An exposed β-sheet poses a mixed chemical problem: a binder must cover aromatic and aliphatic side chains while satisfying the polar groups between them. The site on this target, an SsgA family sporulation/cell division regulator from Actinomycetes, is such a surface, with loops along its edges.

Target sequence: MGHLARQTALPQAHDPRPQGGWDKSWYQVHTDIFEASFLPNGLMDLDVVCNAHVLVHLPDGSQWSATVFTITEVERLMVSGPGSDEALGGAYFRVPDALIVRNPGIDNITQVIARLIETDTFADIFQRLNECPRA

Starting nanobody (VHH): QVQLVESGGGLVQAGGSLRLSCVVSGSVSSNNPMGWYRQAPGKQRELVAAIASFVNTNYVDSVKGRFTISKDNAKKTVYLQMNSLKPEDTADYFCNLFRGSRRDTDVWGQGTQVTVSS

Co-folded model of the target and the binder:
Amino acid sequence: MGHLARQTALPQAHDPRPQGGWDKSWYQVHTDIFEASFLPNGLMDLDVVCNAHVLVHLPDGSQWSATVFTITEVERLMVSGPGSDEALGGAYFRVPDALIVRNPGIDNITQVIARLIETDTFADIFQRLNECPRA
Amino acid sequence: QVQLVESGGGLVQAGGSLRLSCVVSGSVSSNNPMGWYRQAPGKQRELVAAIASFVNTNYVDSVKGRFTISKDNAKKTVYLQMNSLKPEDTADYFCNLFRGSRRDTDVWGQGTQVTVSS
């Protein structure tokens, strides 16, 4: 009987990954506890994203931002990235509101953000961008 | 109230260069990403370049190596340096401030025309 499931083997209606999609060259993700917009550095495969600016909207209307890097991307930027000359040839890395992750990919970064929210550490890393509008 | 005003467009020969400027007025965080989009007649608006920080930029493949996006936070200005221009780069160029939300709409400038003659 699995004929329809196989023919429609796109993500099931309950794909374990958050639902996402491209909008104006931004990758949008909706989860049950936040919405996130990703601007990857370069147009790259979502599974290998290693440098992304992230905007997060929480249910209370607040908007937050951080930049997420993998360890290897930080090293690449220190060696030959923009601004390395100003940083003593890459002796240090300084990007405000940086979150460092071990593994690349939009799914991994989304899970990390969810965990930060769950553990009440989100605001230690992400910068608030707006006052929440009051009704 | 945030407003974006583009300048620097014009007519240029193929192989030439132009520098577009987008001045931001109003109260806005420097952490909101900004970008340049373009629209040729009869075509959809497409991303050209975006910048969140000096270490996070994005370019459409057709302009990589030729165009450079940058920000000057002190002047509240985003630039697009356009080198090695081709006739297919002819379009209206629009500055965009991305808000990344169903609730907050992006801010757009009025546009500046770039025409590249062969």

All structures and binding outcomes here come from computational prediction, not measurement. Numbering runs sequentially along each chain rather than by an antibody scheme, and mutations are always in the binder.

At the start, CDR1 residue P33 and CDR3 residue F98 rest against target W26 and L55, while CDR2 lies near target L39, N51 and F69. Each design is made from and compared with the incumbent, the best design so far.

## Design 1: F54E and V55D

With F54E and V55D in CDR2, predicted affinity falls sharply, and the starting nanobody remains the incumbent. Originally, F54 touches target P82, and V55 touches target F69 and L77. The mutant cannot be placed reliably, but carboxylates would plausibly lose water against these nonpolar partners and get little in return.

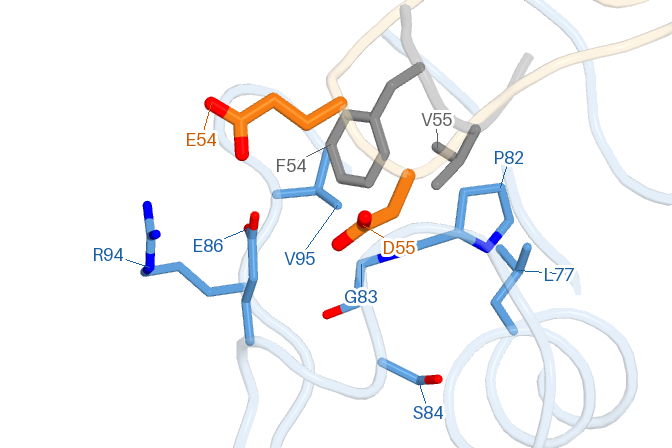
F54E and V55D near target L77, P82 and V95, with old side chains gray, new ones orange and target residues blue. The close-ups each come from a single predicted structure, whose polar contacts are dashed; a bond that most other predictions lack is treated as absent in the text.

## Design 2: S29R and G100N

Combining S29R in CDR1 with G100N in CDR3 is predicted to be deleterious, so neither is kept. In the incumbent, S29 sits against target L129, and the G100 backbone hydrogen-bonds to target S37. Larger side chains may crowd either spot, though the mutant has no dependable pose to show which.

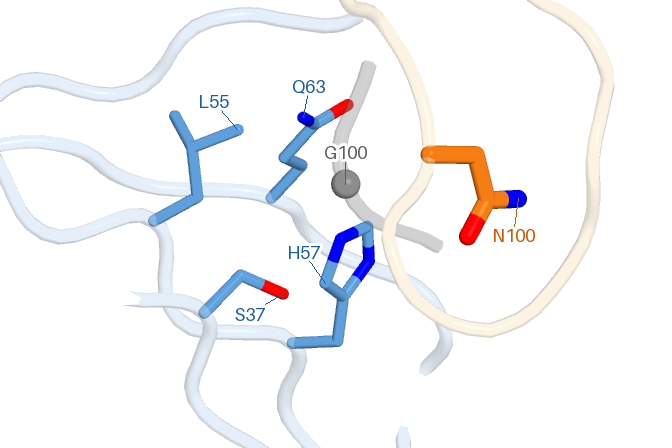
G100N beside target S37, L55, H57 and Q63.

## Design 3: D104N and D106Q

Predicted binding is weaker after D104N and D106Q, and both are dropped. In CDR3, D104 only grazes target H57 and Q63, as D106 does target K24. Losing attraction to that lysine might matter, but such faint contacts and an uncertain mutant pose leave the result unexplained.

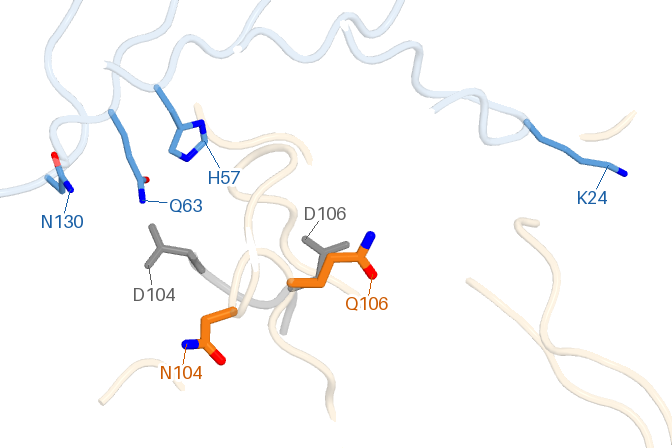
D104N and D106Q with target K24, H57 and Q63.

## Design 4: N31Q, A52D and R103S

Together, N31Q, A52D and R103S are predicted to be strongly deleterious, leaving the incumbent unchanged. Before mutation, N31 in CDR1 hydrogen-bonds to target H53, D97 and Q127, A52 in CDR2 meets target H53, and R103 in CDR3 bonds to the backbone of target L58. No reliable pose emerges afterward. Disturbed hydrogen bonds or a buried aspartate could each be responsible.

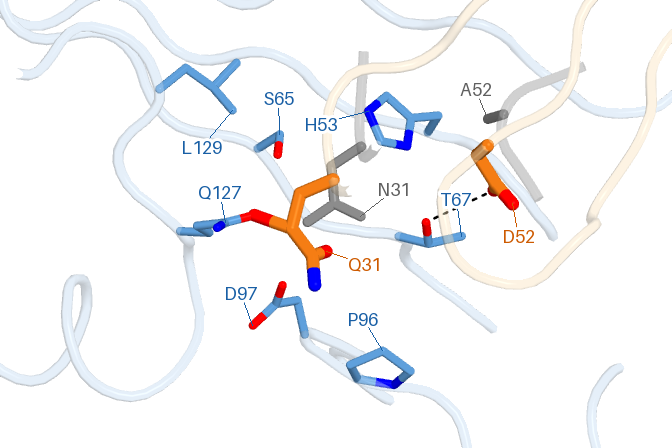
N31Q and A52D near target H53, D97 and Q127.

## Design 5: P33L

Predicted affinity rises with P33L in CDR1, and this design becomes the incumbent. Leucine touches target W26, H53 and L55, just as proline does, but the binder shifts. Its N31 trades its earlier hydrogen bonds for one to the backbone of target P96, while binder S29 and N32 now bond to target Q127. The benefit may come from this repositioning as much as from leucine's larger surface.

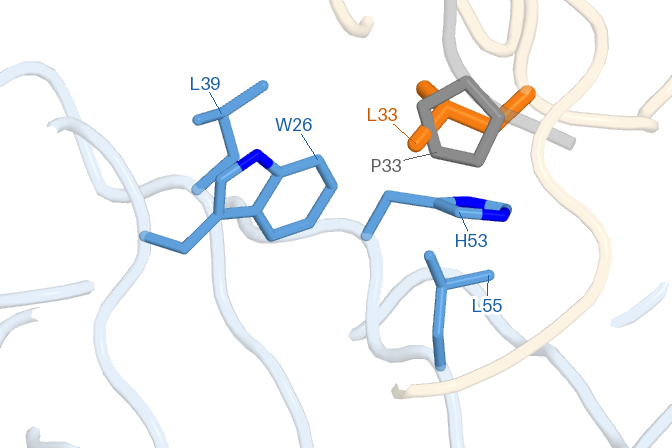
P33L against target W26, L39, H53 and L55.

## Design 6: S101R, R102H and R103I

The CDR3 mutations S101R, R102H and R103I weaken predicted binding and are discarded. R101 takes over the salt bridge from R102 to target E35. However, H102 and I103 make no lasting contact, whereas the arginines they replace lie against target H57 and W26, respectively. The pose also moves, separating binder L33 from target L55. Preserving the charge pair apparently does not compensate for the lost packing.

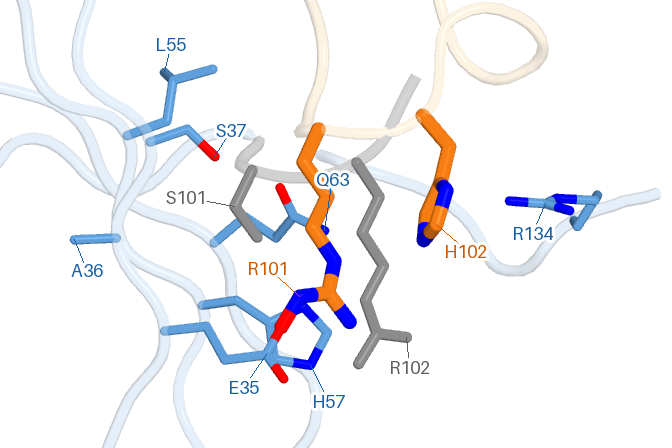
S101R and R102H near target E35, S37, H57 and Q63.

## Design 7: N31I and L33I

Predicted affinity falls steeply with N31I and L33I in CDR1, so the incumbent stands. I31 cannot make asparagine's hydrogen bond to the backbone of target P96, and it disengages. I33 keeps leucine's partners and adds target L39, but in the shifted pose binder S29 and N32 lose their bonds to target Q127. Disruption of this polar network is a plausible cause, and either mutation could produce it.

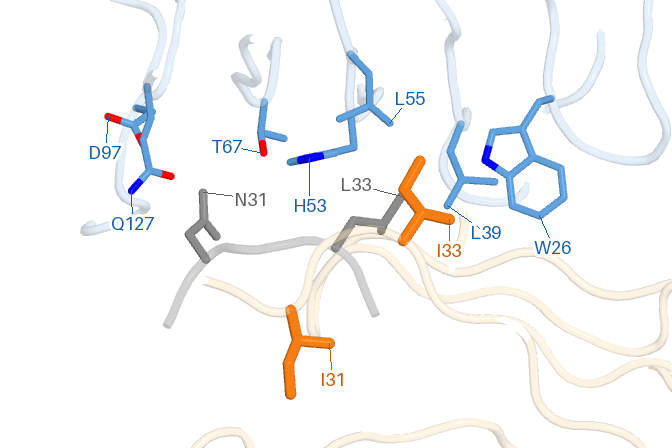
N31I and L33I with target W26, L39, H53, L55 and Q127.

## Design 8: N56W and T57Q

The CDR2 pair N56W and T57Q is predicted to be beneficial, and both join L33 in a new incumbent. N56 hydrogen-bonds to target N51 and touches target T67. Tryptophan keeps both interactions and also spreads across target L39, N41, A52, H53 and F69. Its indole seems suited to this mixed patch, offering a broad nonpolar face and an NH donor. The Q57 backbone also bonds to target N41, so the credit cannot be divided from this design alone.

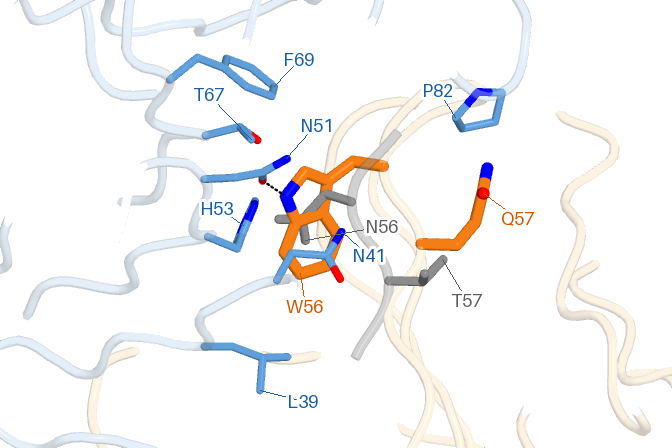
N56W and T57Q beside target L39, N41, N51, H53, T67 and F69.

## Design 9: L33F, A50I and V55I

Predicted binding is far weaker with L33F, A50I and V55I, and none is carried forward. L33 already contacts target W26 and H53. In CDR2, A50 just reaches target L39, and V55 brushes target P82 and V95. Every replacement is larger, and the binder can no longer be placed with confidence, which suggests crowding. A light contact need not mean there is room to fill.

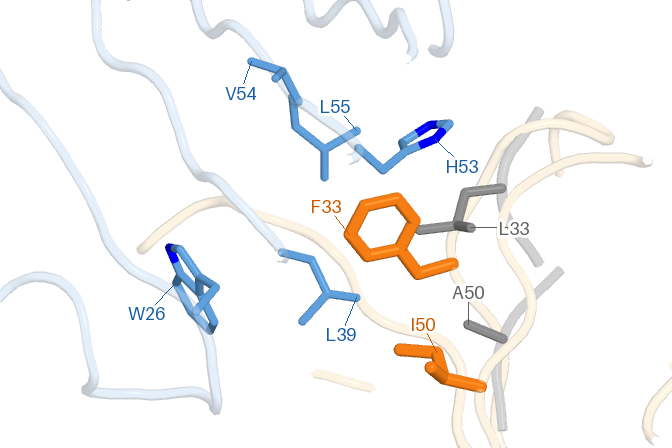
L33F and A50I near target W26, L39, H53 and L55.

## Design 10: R103L

On its own, R103L in CDR3 lowers predicted affinity, so arginine stays. R103 lies against target W26, while leucine finds no stable partner. Arginine's long chain and flat, charged end can suit an aromatic ring, and leucine may be too short to take its place.

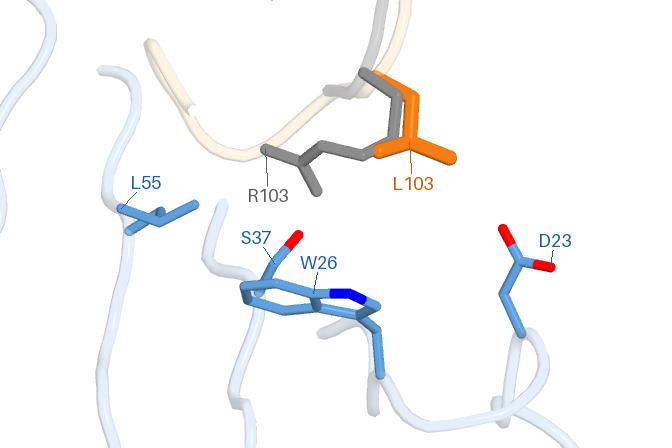
R103L with target D23, W26, S37 and L55.

## Design 11: W56N and R99Q

The reversion W56N, together with R99Q in CDR3, is predicted to be highly deleterious and is rejected. Asparagine retains the hydrogen bond to target N51 but gives up tryptophan's broad packing. Q99 only skims target Q63, losing arginine's hydrogen bonds to that residue and to target L129, and the pose shifts. Both losses probably contribute.

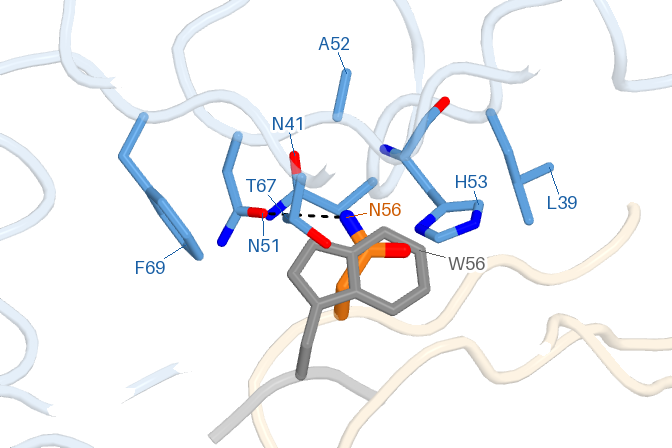
W56N beside target L39, N51, H53, T67 and F69.

## Design 12: L33P, F54S and F98Y

With L33P, F54S and F98Y, predicted binding is stronger, and all three pass into the new incumbent. Y98 keeps phenylalanine's contacts with target W26 and L55, adds target S37, and hydrogen-bonds to target Q28, presumably through its new hydroxyl. The restored P33 regains target L55, while S54 gives up a contact with target G83.

Tyrosine is an attractive explanation, but the pose shifts and no mutation is isolated. Since leucine beats proline in design 5, the preference at position 33 may depend on context, or the other mutations may mask a cost.

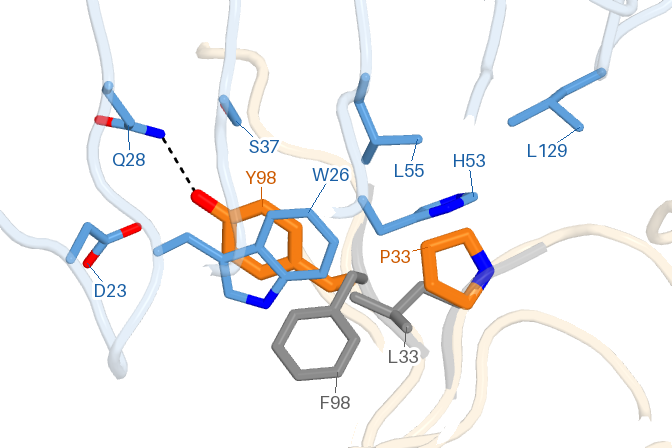
F98Y and L33P near target W26, Q28, S37 and L55, with the old binder laid onto the new pose.

## Design 13: S53G

S53G in CDR2 is predicted to be neutral, and the incumbent keeps its serine. S53 has no persistent target contact, and glycine scarcely reaches target H53. Nearby contacts rearrange, but the serine side chain appears to contribute little.

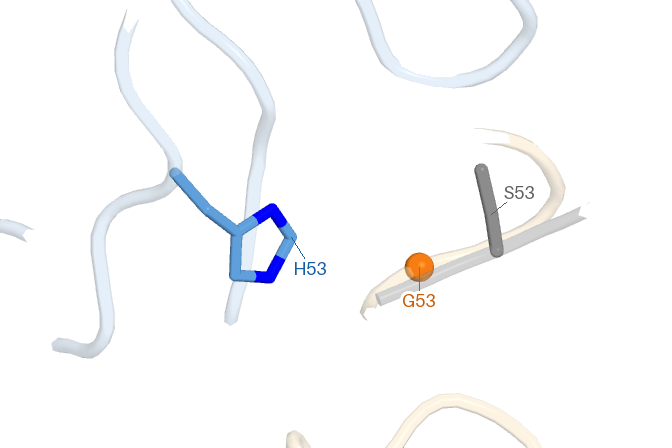
S53G beside target H53, with the old binder laid onto the new pose.

## Design 14: N31D, A52L and R99G

A large fall in predicted affinity follows N31D, A52L and R99G, so all are dropped. In the incumbent, N31 hydrogen-bonds to target Q127, binder A52 meets target H53, and the R99 backbone bonds to target H57 and Q63. The mutant has no trustworthy pose. New charge at 31, bulk at 52 or a more flexible CDR3 could each be to blame.

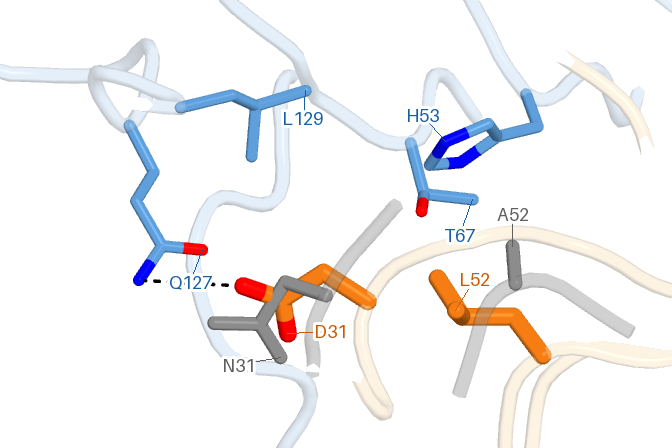
N31D and A52L near target H53, T67, Q127 and L129.

## Design 15: W56Y

W56Y is predicted to be deleterious, and tryptophan is retained. Tyrosine still covers target A52, H53 and T67, but loses target L39, N41 and F69, along with the hydrogen bond to target N51. This single mutation suggests that the size and donor position of the indole matter beyond aromatic character alone.

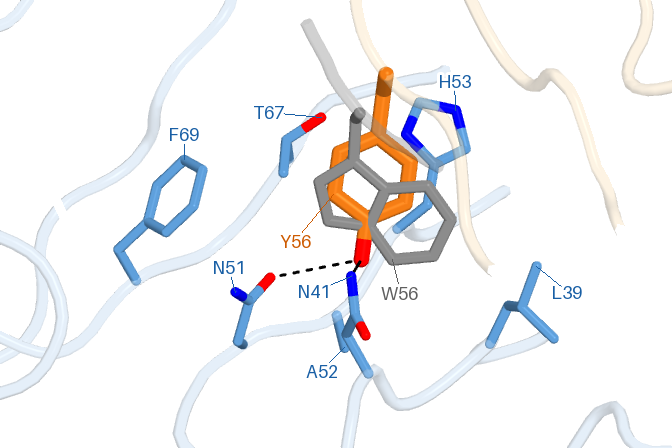
W56Y among target L39, N41, N51, A52, H53, T67 and F69.

## What the target favors

The best design overall is design 12, with far stronger predicted binding than the start. Its net mutations are F54S, N56W, T57Q and F98Y.

Final sequence: QVQLVESGGGLVQAGGSLRLSCVVSGSVSSNNPMGWYRQAPGKQRELVAAIASSVWQNYVDSVKGRFTISKDNAKKTVYLQMNSLKPEDTADYFCNLYRGSRRDTDVWGQGTQVTVSS

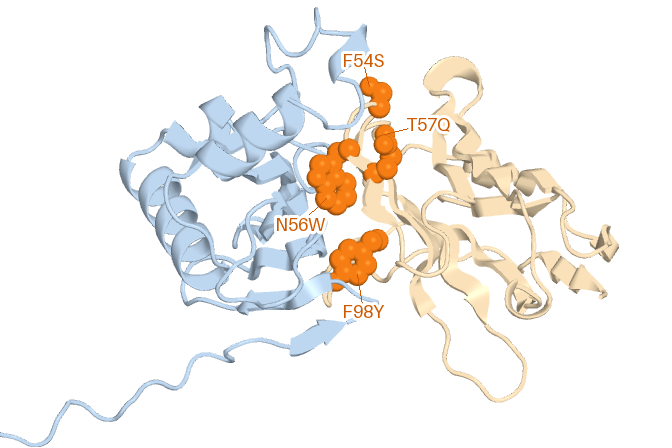
The final complex, with the target pale blue, the binder pale orange and side chains that differ from the start as orange spheres.

The predictions favor aromatic side chains that can also form hydrogen bonds. The best-supported is tryptophan at binder position 56, which covers the patch around target L39, H53 and F69 while bonding to target N51. Tyrosine at 98 plays a similar role at target W26, L55 and Q28, although it is never tested alone. Beside it, position 33 accepts proline or leucine against target W26 and H53.

Around this core, the favored binders keep polar N31 near the target's loops, small residues at 50, 52 and 100, and valine at 55. They also retain the CDR3 arginines, with R99 making backbone hydrogen bonds, R102 pairing with target E35, and R103 preferred over leucine. Binder positions 53 and 54 seem to need no steady contact.

The predictions disfavor combinations that put acids into CDR2, enlarge positions 33, 50 and 55 together, replace binder N31, or neutralize binder D104 and D106. These warnings come from grouped mutations, so the share of each substitution remains uncertain.